The target was the chemotaxis protein CheW from Bacillota, with the sequence: MKSVLHLLTALRAVSQETGKARVVMEQTDQQFIVIELGGEEYALPISGIYEIIKMQKITEVPNSRFFMEGVTNLRGKIVPIISLRRRFGMEEAAAGRSTRIVVVNHDDEIVGMVVDCVQQVIQLDSIEEPGESAAGIDSRYFSGIGYFGEAFVTLLNIGSILR

The starting design was a 91-residue minibinder with the sequence: GLKYKVYVNVLENNKLSDKENPPQEVTAEEKDGILYINIKKSVFEKAKATSEEVTVLVFIHIYDEDGNEVGMEPFSAKVPTIDVEIELPLN

This is the structural model for those sequences.
Amino acid sequence: MKSVLHLLTALRAVSQETGKARVVMEQTDQQFIVIELGGEEYALPISGIYEIIKMQKITEVPNSRFFMEGVTNLRGKIVPIISLRRRFGMEEAAAGRSTRIVVVNHDDEIVGMVVDCVQQVIQLDSIEEPGESAAGIDSRYFSGIGYFGEAFVTLLNIGSILR
Amino acid sequence: GLKYKVYVNVLENNKLSDKENPPQEVTAEEKDGILYINIKKSVFEKAKATSEEVTVLVFIHIYDEDGNEVGMEPFSAKVPTIDVEIELPLN
């Protein structure tokens, strides 16, 4: 297997003619994507994301775990889909135009997570351990608090969420 | 050799441009250890982008000659909303 670059890249526009840009990538620090769930923001590393797709048909699976929505077909792969709202004990909400499935790769398995919205890409200045009473949600689902500028965001622990 | 399929999402103004934007497949070709990813202006038009610069989330799926997926590389980049060629060194 050939090695593929896993690192974040910084852009440098090189030049263009006729309305075309040429951009050369280079290695950089890890980036995080911010998602919205229940009116709150959370983040996870882009390196753990397989794909971000719109809501599509989900086939229910009998006798599955309470937070499982079912399975979907992603270009021939059968991908289990979970509800983060249910996993966190939030109320159900109907899917809207902003609803997305964030497909993550964890331990060589791909799993889709339904989120209310996918927002921005950020780089963190620092990461601290999560507080015990943060947000009323079981803190085992969080891996830390990420700080960027004067803002902060709760970091998801994908392994704990998918257990 | 390896085969590449690349999908992109467009994020504008920290989120709103992506509300109705499905992931879009773009073309890519490897040559001499560099992956060339081509994003046409129509990608940004389909995403309903209005800014001169957006963030793209790029997902590179890598397959062997038998069609098995053997790798996947995500990254993000800020790009102008015209035809863009991203050069990604693989070494």

The site had two main parts. Binder strand 6 paired with the target strand running through Ala21, Val23 and Met25, while binder strands 1, 4 and 5 covered target residues Ile46 to Ile52 and their neighbours. All structures and effects on binding were computed, and none was measured.

The first mutant, M72F+P74S, altered binder strand 5, where Met72 lay against target Tyr50 and Pro74 against target Ile46 and Ser47. It was predicted to bind much more tightly and became the working design, the basis for further changes and comparisons. Phe72 spread across target Ser47, Gly48, Ile49, Tyr50 and Asn105, and Ser74 kept the Ile46 contact while hydrogen-bonding to the Ile49 backbone. Broader packing by the ring and removal of a proline from a strand may both have helped, but their shares could not be separated.

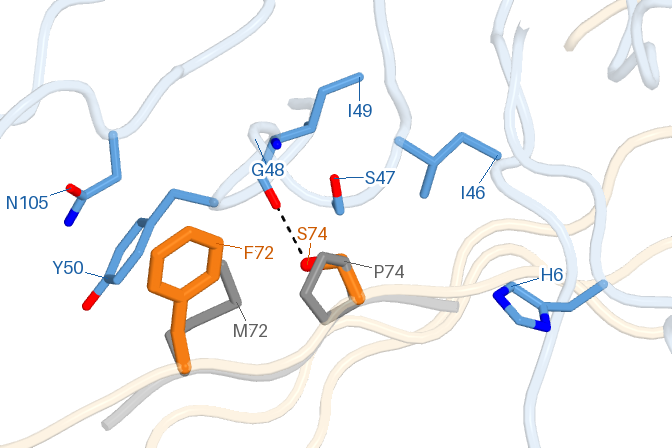
M72F+P74S near target Ile46 to Tyr50 and Asn105, with old side chains in gray, new ones in orange and target residues in blue. The close-ups each come from a single predicted structure, whose polar contacts are dashed; only those that persist from model to model count as bonds in the text.

P22G replaced a binder loop proline that only grazed target Lys54. Predicted binding was improved, and the change was carried forward. Gly22 was just as peripheral, although binder Leu11 now reached target Gln119. A more flexible loop may have settled better, but the local contacts did not explain the gain.

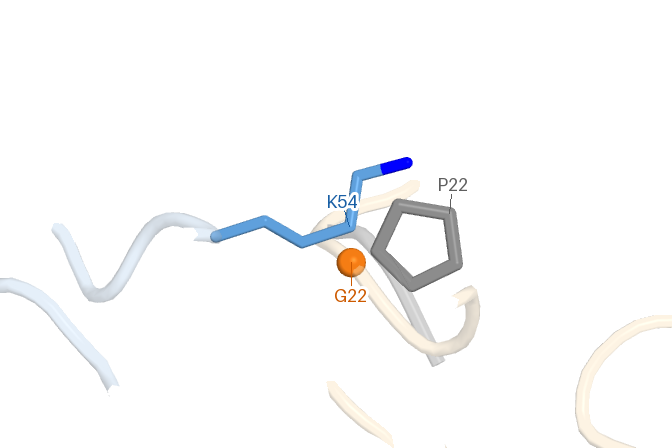
P22G beside target Lys54.

In binder strand 1, Y7K exchanged a tyrosine that both rested on and hydrogen-bonded to target Arg75. The modelled interaction got much weaker, so Tyr7 stayed. Lys7 formed a salt bridge with target Glu51 but placed its positive charge close to Arg75. The new ion pair probably could not make up for that repulsion and the lost tyrosine contacts.

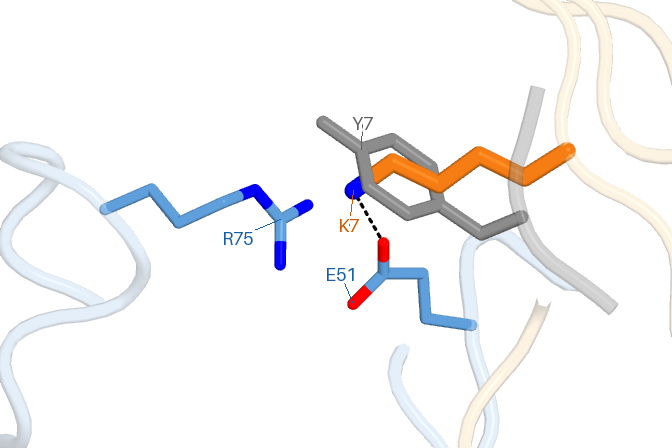
Y7K with target Glu51 and Arg75.

L16I+E73K changed the binder's loop residue Leu16, which met target Val118 through packing and a backbone hydrogen bond, and Glu73 of strand 5, which hydrogen-bonded to target Ser3. Predicted binding was essentially unchanged, and neither change was kept. Ile16 preserved both interactions with Val118, as suits a similar hydrophobic residue. Lys73 found no lasting partner, suggesting that the Ser3 bond contributed little.

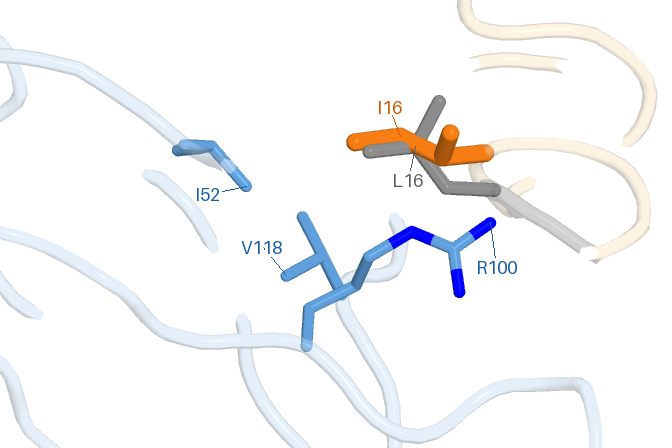
L16I among target Ile52, Arg100 and Val118.

K19G removed a binder loop side chain that made no consistent contact with the target. The change was predicted to be harmless, but brought no benefit and was set aside. Gly19 did not engage the target either, which probably explained the indifference.

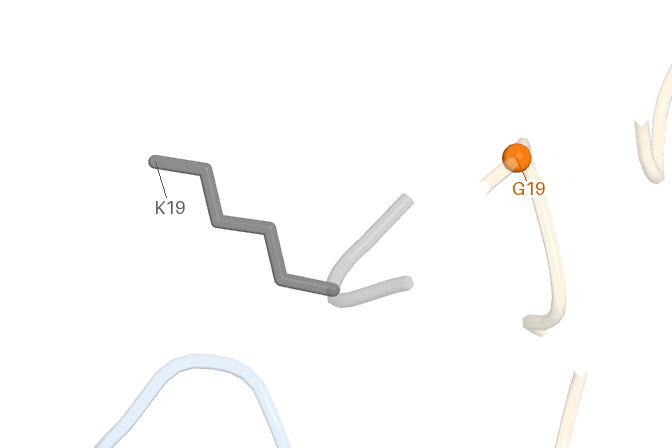
K19G with the old binder overlaid on the new pose and no target residue near enough to draw.

E73K+S74G altered adjacent residues of binder strand 5: Glu73, bonded to target Ser3, and Ser74, which touched target Ile46 and bonded to the Ile49 backbone. This mutant was expected to bind about as well as the working design and was not adopted. Both hydrogen bonds disappeared and Gly74 scarcely reached Ile46, although binder Phe59 now met that residue. The serine hydroxyl therefore seemed dispensable, and any earlier benefit at position 74 may have come from losing proline.

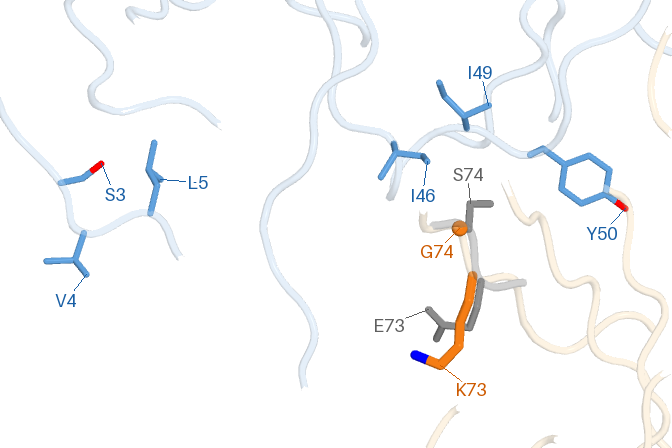
E73K+S74G with target Ser3 to Leu5, Ile46, Ile49 and Tyr50.

F72H+V84I replaced binder Phe72, which covered target Gly48, Ile49, Tyr50 and Asn105, and Val84 of strand 6, which lightly touched target Ala21 and Val23. The modelled interaction stayed about as strong, and the working design was retained. His72 packed only against Tyr50, Ile84 remained marginal, and binder His61 traded its bond to the Tyr50 backbone for one to target Glu51. A smaller ring apparently sufficed in this combination.

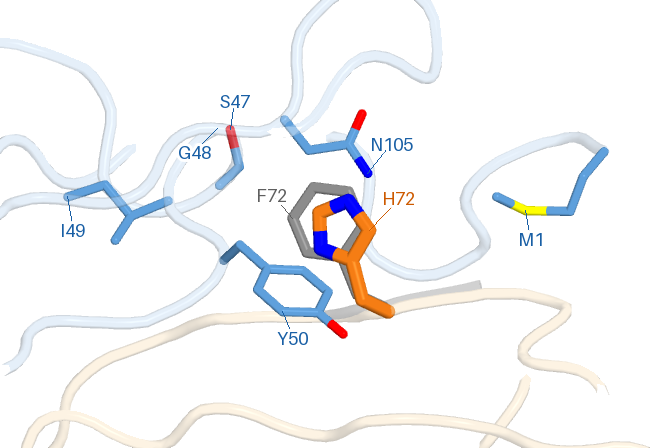
F72H facing target Ser47 to Tyr50 and Asn105.

E73F put an aromatic ring in place of the binder glutamate that bonded to target Ser3. Predicted binding hardly moved, and the change was dropped. Phe73 lay against target Leu5 instead, perhaps exchanging a modest polar contact for a hydrophobic one of similar worth.

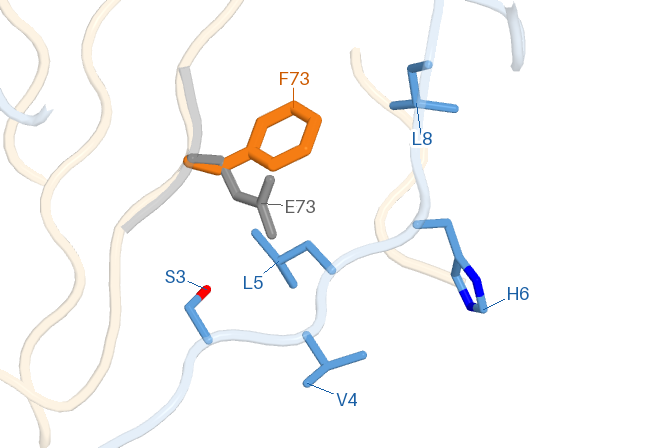
E73F alongside target Ser3 to His6 and Leu8.

I82S changed a binder loop isoleucine that rested on target Gly19, Lys20 and Ala21. It was predicted to be neutral and was not taken forward. Ser82 only brushed Ala21, while elsewhere binder Asn38 bonded to target Lys20 and binder Glu53 formed a salt bridge with target Arg12. Either the isoleucine packing mattered little or the new contacts offset its loss.

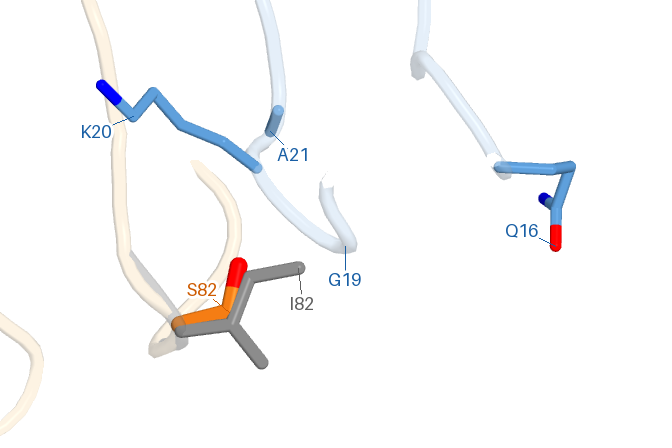
I82S near target Gln16 and Gly19 to Ala21.

L16I+F72K revisited binder Leu16, on target Val118, and binder Phe72, on target Gly48 to Tyr50 and Asn105. The mutant was predicted to bind more weakly and was discarded. Ile16 held Val118 and added target Arg100; Lys72 kept Tyr50 and Asn105 and bonded to the target Ser47 backbone, but left Gly48 and Ile49. Because L16I had been tolerated in another pair, lysine was the likelier cause, possibly because its flexible chain replaced a flat ring poorly.

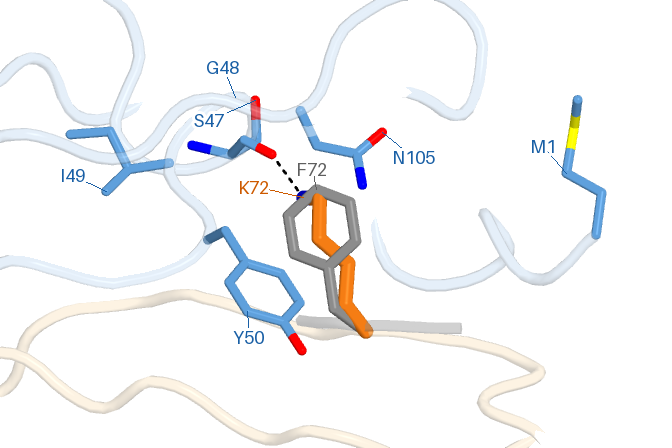
F72K with target Ser47 to Tyr50 and Asn105.

E20Q removed the charge from a binder loop glutamate in glancing contact with target Lys54. Predicted binding was unchanged, and Glu20 remained. Gln20 hydrogen-bonded to Lys54 through its own backbone, and the negative charge appeared unnecessary.

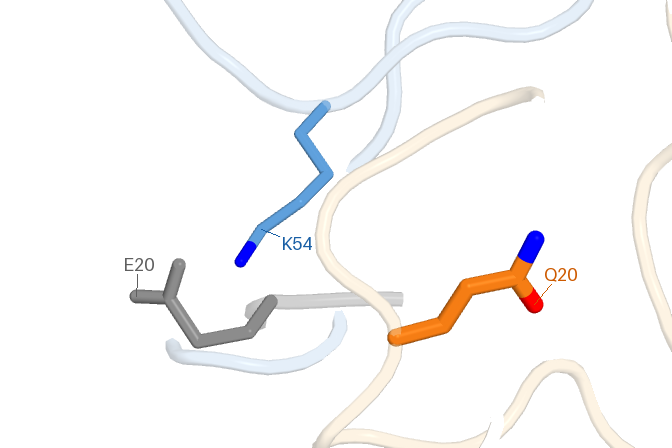
E20Q next to target Lys54.

E20D shortened the same binder glutamate at the fringe of target Lys54. The modelled interaction got neither stronger nor weaker, so this change was also left out. Asp20 made only slight contact with target Lys54 and Arg100, consistent with a side chain that carried little of the interface.

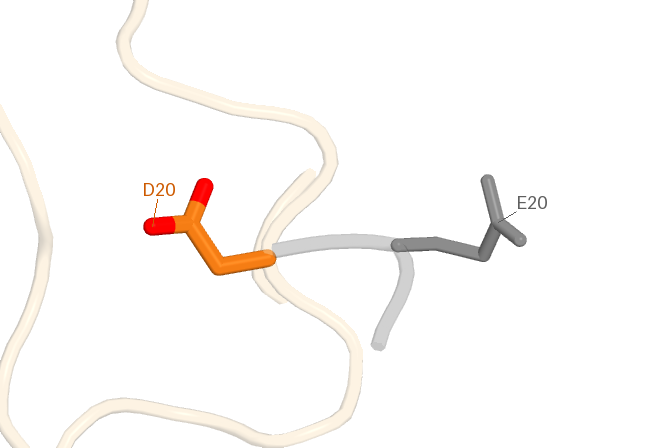
E20D with the old binder superposed on the new pose and no target residue within drawing range.

I82T substituted threonine for the binder isoleucine lying over target Gly19 to Ala21. It was predicted to be harmless, and the working design stood. Thr82 touched Gly19 and Ala21 only faintly, while binder Asn38 and Glu85 gained contacts with target Lys20. As with serine, the result suggested that this position did not need a large hydrophobic group.

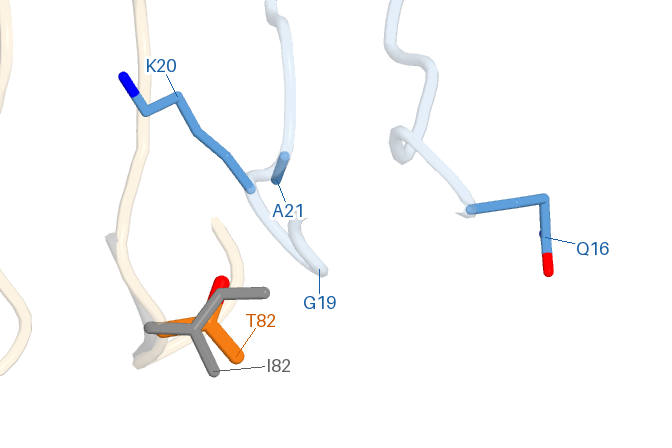
I82T beside target Gln16 and Gly19 to Ala21.

N14G+S76A trimmed binder Asn14, a loop residue against target Gln120, and Ser76 of strand 5, which touched target Val121 and bonded to target Gln31 through both side chain and backbone. Predicted binding stayed level, and neither change was retained. Gly14 largely lost its contact, whereas Ala76 kept the backbone bond and the Val121 packing. Neither polar side chain seemed essential.

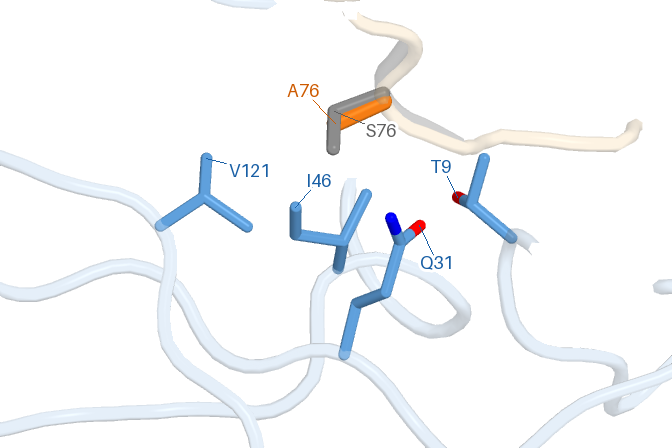
S76A among target Thr9, Gln31, Ile46 and Val121.

N21P+E73L changed binder Asn21, a loop residue that skimmed target Lys54 and Arg100, and binder Glu73, the partner of target Ser3. This mutant was expected to be a stronger binder and became the working design. Pro21 remained at the edge of Lys54, and Leu73 settled against target His6. Proline may have steadied the loop, or leucine may have suited the target's N-terminal segment, but neither change was tested alone.

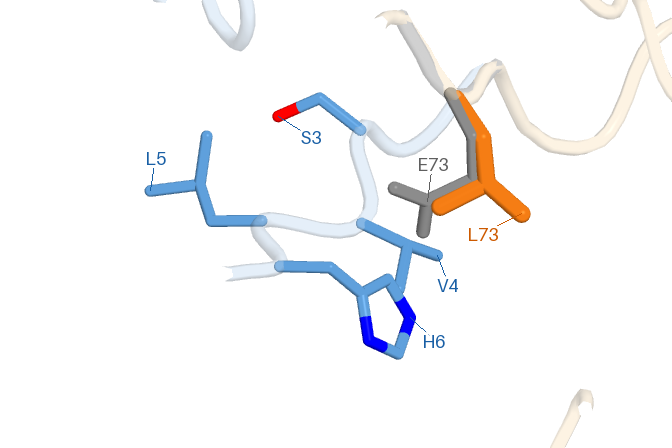
E73L alongside target Ser3 to His6.

N14L+L73A altered binder Asn14, on target Gln120, and the newly placed Leu73, on target His6. There was no appreciable shift in predicted binding, and the pair was not kept. Leu14 still lay against Gln120 and added a backbone hydrogen bond to it, while Ala73 met target Leu5. Unless the changes offset each other, leucine was not specifically required at position 73.

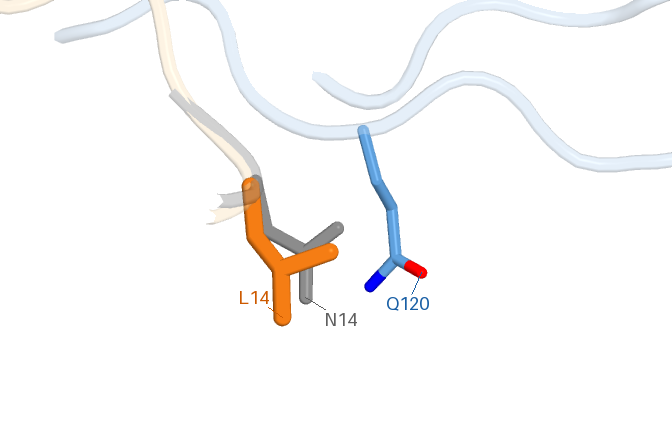
N14L next to target Gln120.

K15I+F72R replaced binder Lys15, in a loop loosely adjoining target Cys117 to Gln119, and binder Phe72, over target Gly48 to Tyr50 and Asn105. The mutant was predicted to bind about as tightly as the working design, which was retained. Ile15 stayed peripheral, and Arg72 lay against Tyr50 and Asn105, hydrogen-bonding to the latter. Positive charge alone was thus unlikely to explain the result with Lys72; arginine's flat guanidinium group may have imitated a ring better.

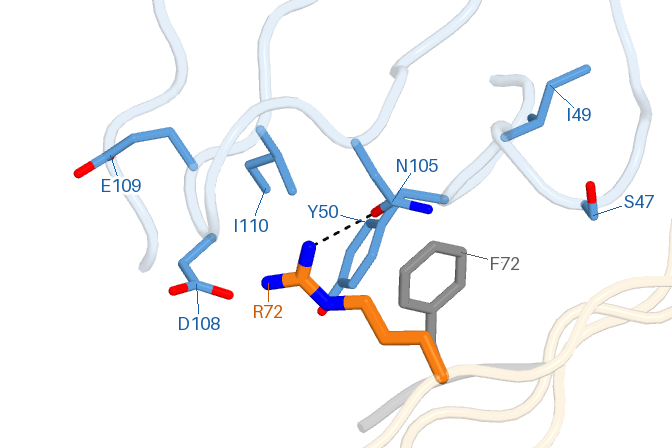
F72R with target Ser47, Ile49, Tyr50, Asn105 and Asp108 to Ile110.

L73F+E85D changed binder Leu73, against target His6, and Glu85 of strand 6, which formed a salt bridge with target Lys20 and backbone bonds with target Ala21 and Val23. The modelled interaction was of similar strength, and neither change was adopted. Phe73 reached target Leu8, while Asp85 lost the salt bridge but kept the backbone bonds. Strand pairing probably mattered more here than the ion pair.

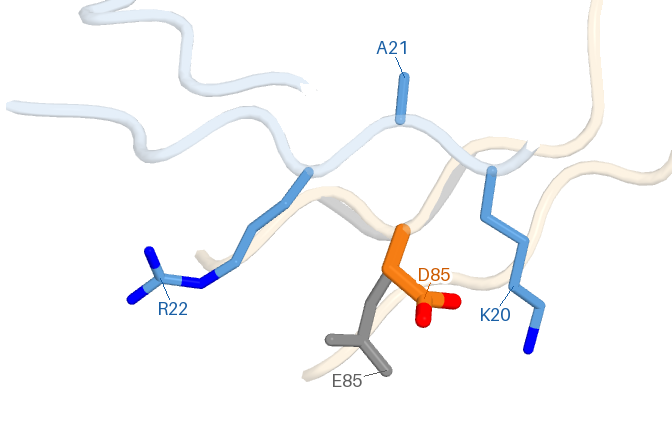
E85D opposite target Lys20, Ala21 and Arg22.

The best design overall carried N21P+P22G+M72F+E73L+P74S, had a confidently modelled interface and was predicted to bind much more tightly than the start. Its sequence was: GLKYKVYVNVLENNKLSDKEPGPQEVTAEEKDGILYINIKKSVFEKAKATSEEVTVLVFIHIYDEDGNEVGFLSFSAKVPTIDVEIELPLN

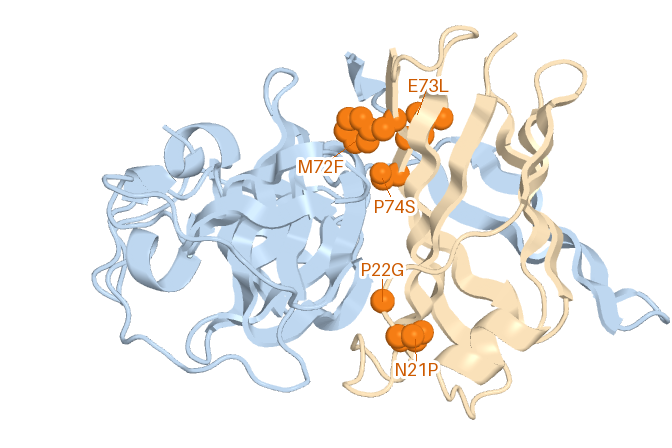
The whole final complex, with the target in pale blue, the binder in pale orange and side chains that differ from the start as orange spheres.

Against this target, the predictions favored a tyrosine at binder position 7 to pack and hydrogen-bond with target Arg75, and a flat side chain at position 72 against target Tyr50. Phenylalanine covered that patch most broadly, although histidine and arginine were tolerated in paired changes. They also favored glycine over proline at binder position 22, and Pro21 together with Leu73. A small residue, serine or glycine, served at position 74.

The rest of the modelled interface rested on backbone pairing of binder residues 83, 85 and 87 with target Ala21, Val23 and Met25, on binder Phe59, His61 and Glu69 around target Tyr50, and on the hydrophobic binder residues Phe75, Ile86 and Leu88 around target Met25. The importance of these features was inferred from contacts alone. Binder positions 14, 15, 19, 20, 73, 76, 82, 84 and 85 accepted the alternatives tried. The predictions argued against lysine at position 7, probably against lysine at 72, and against returning to the combination of Met72 and Pro74.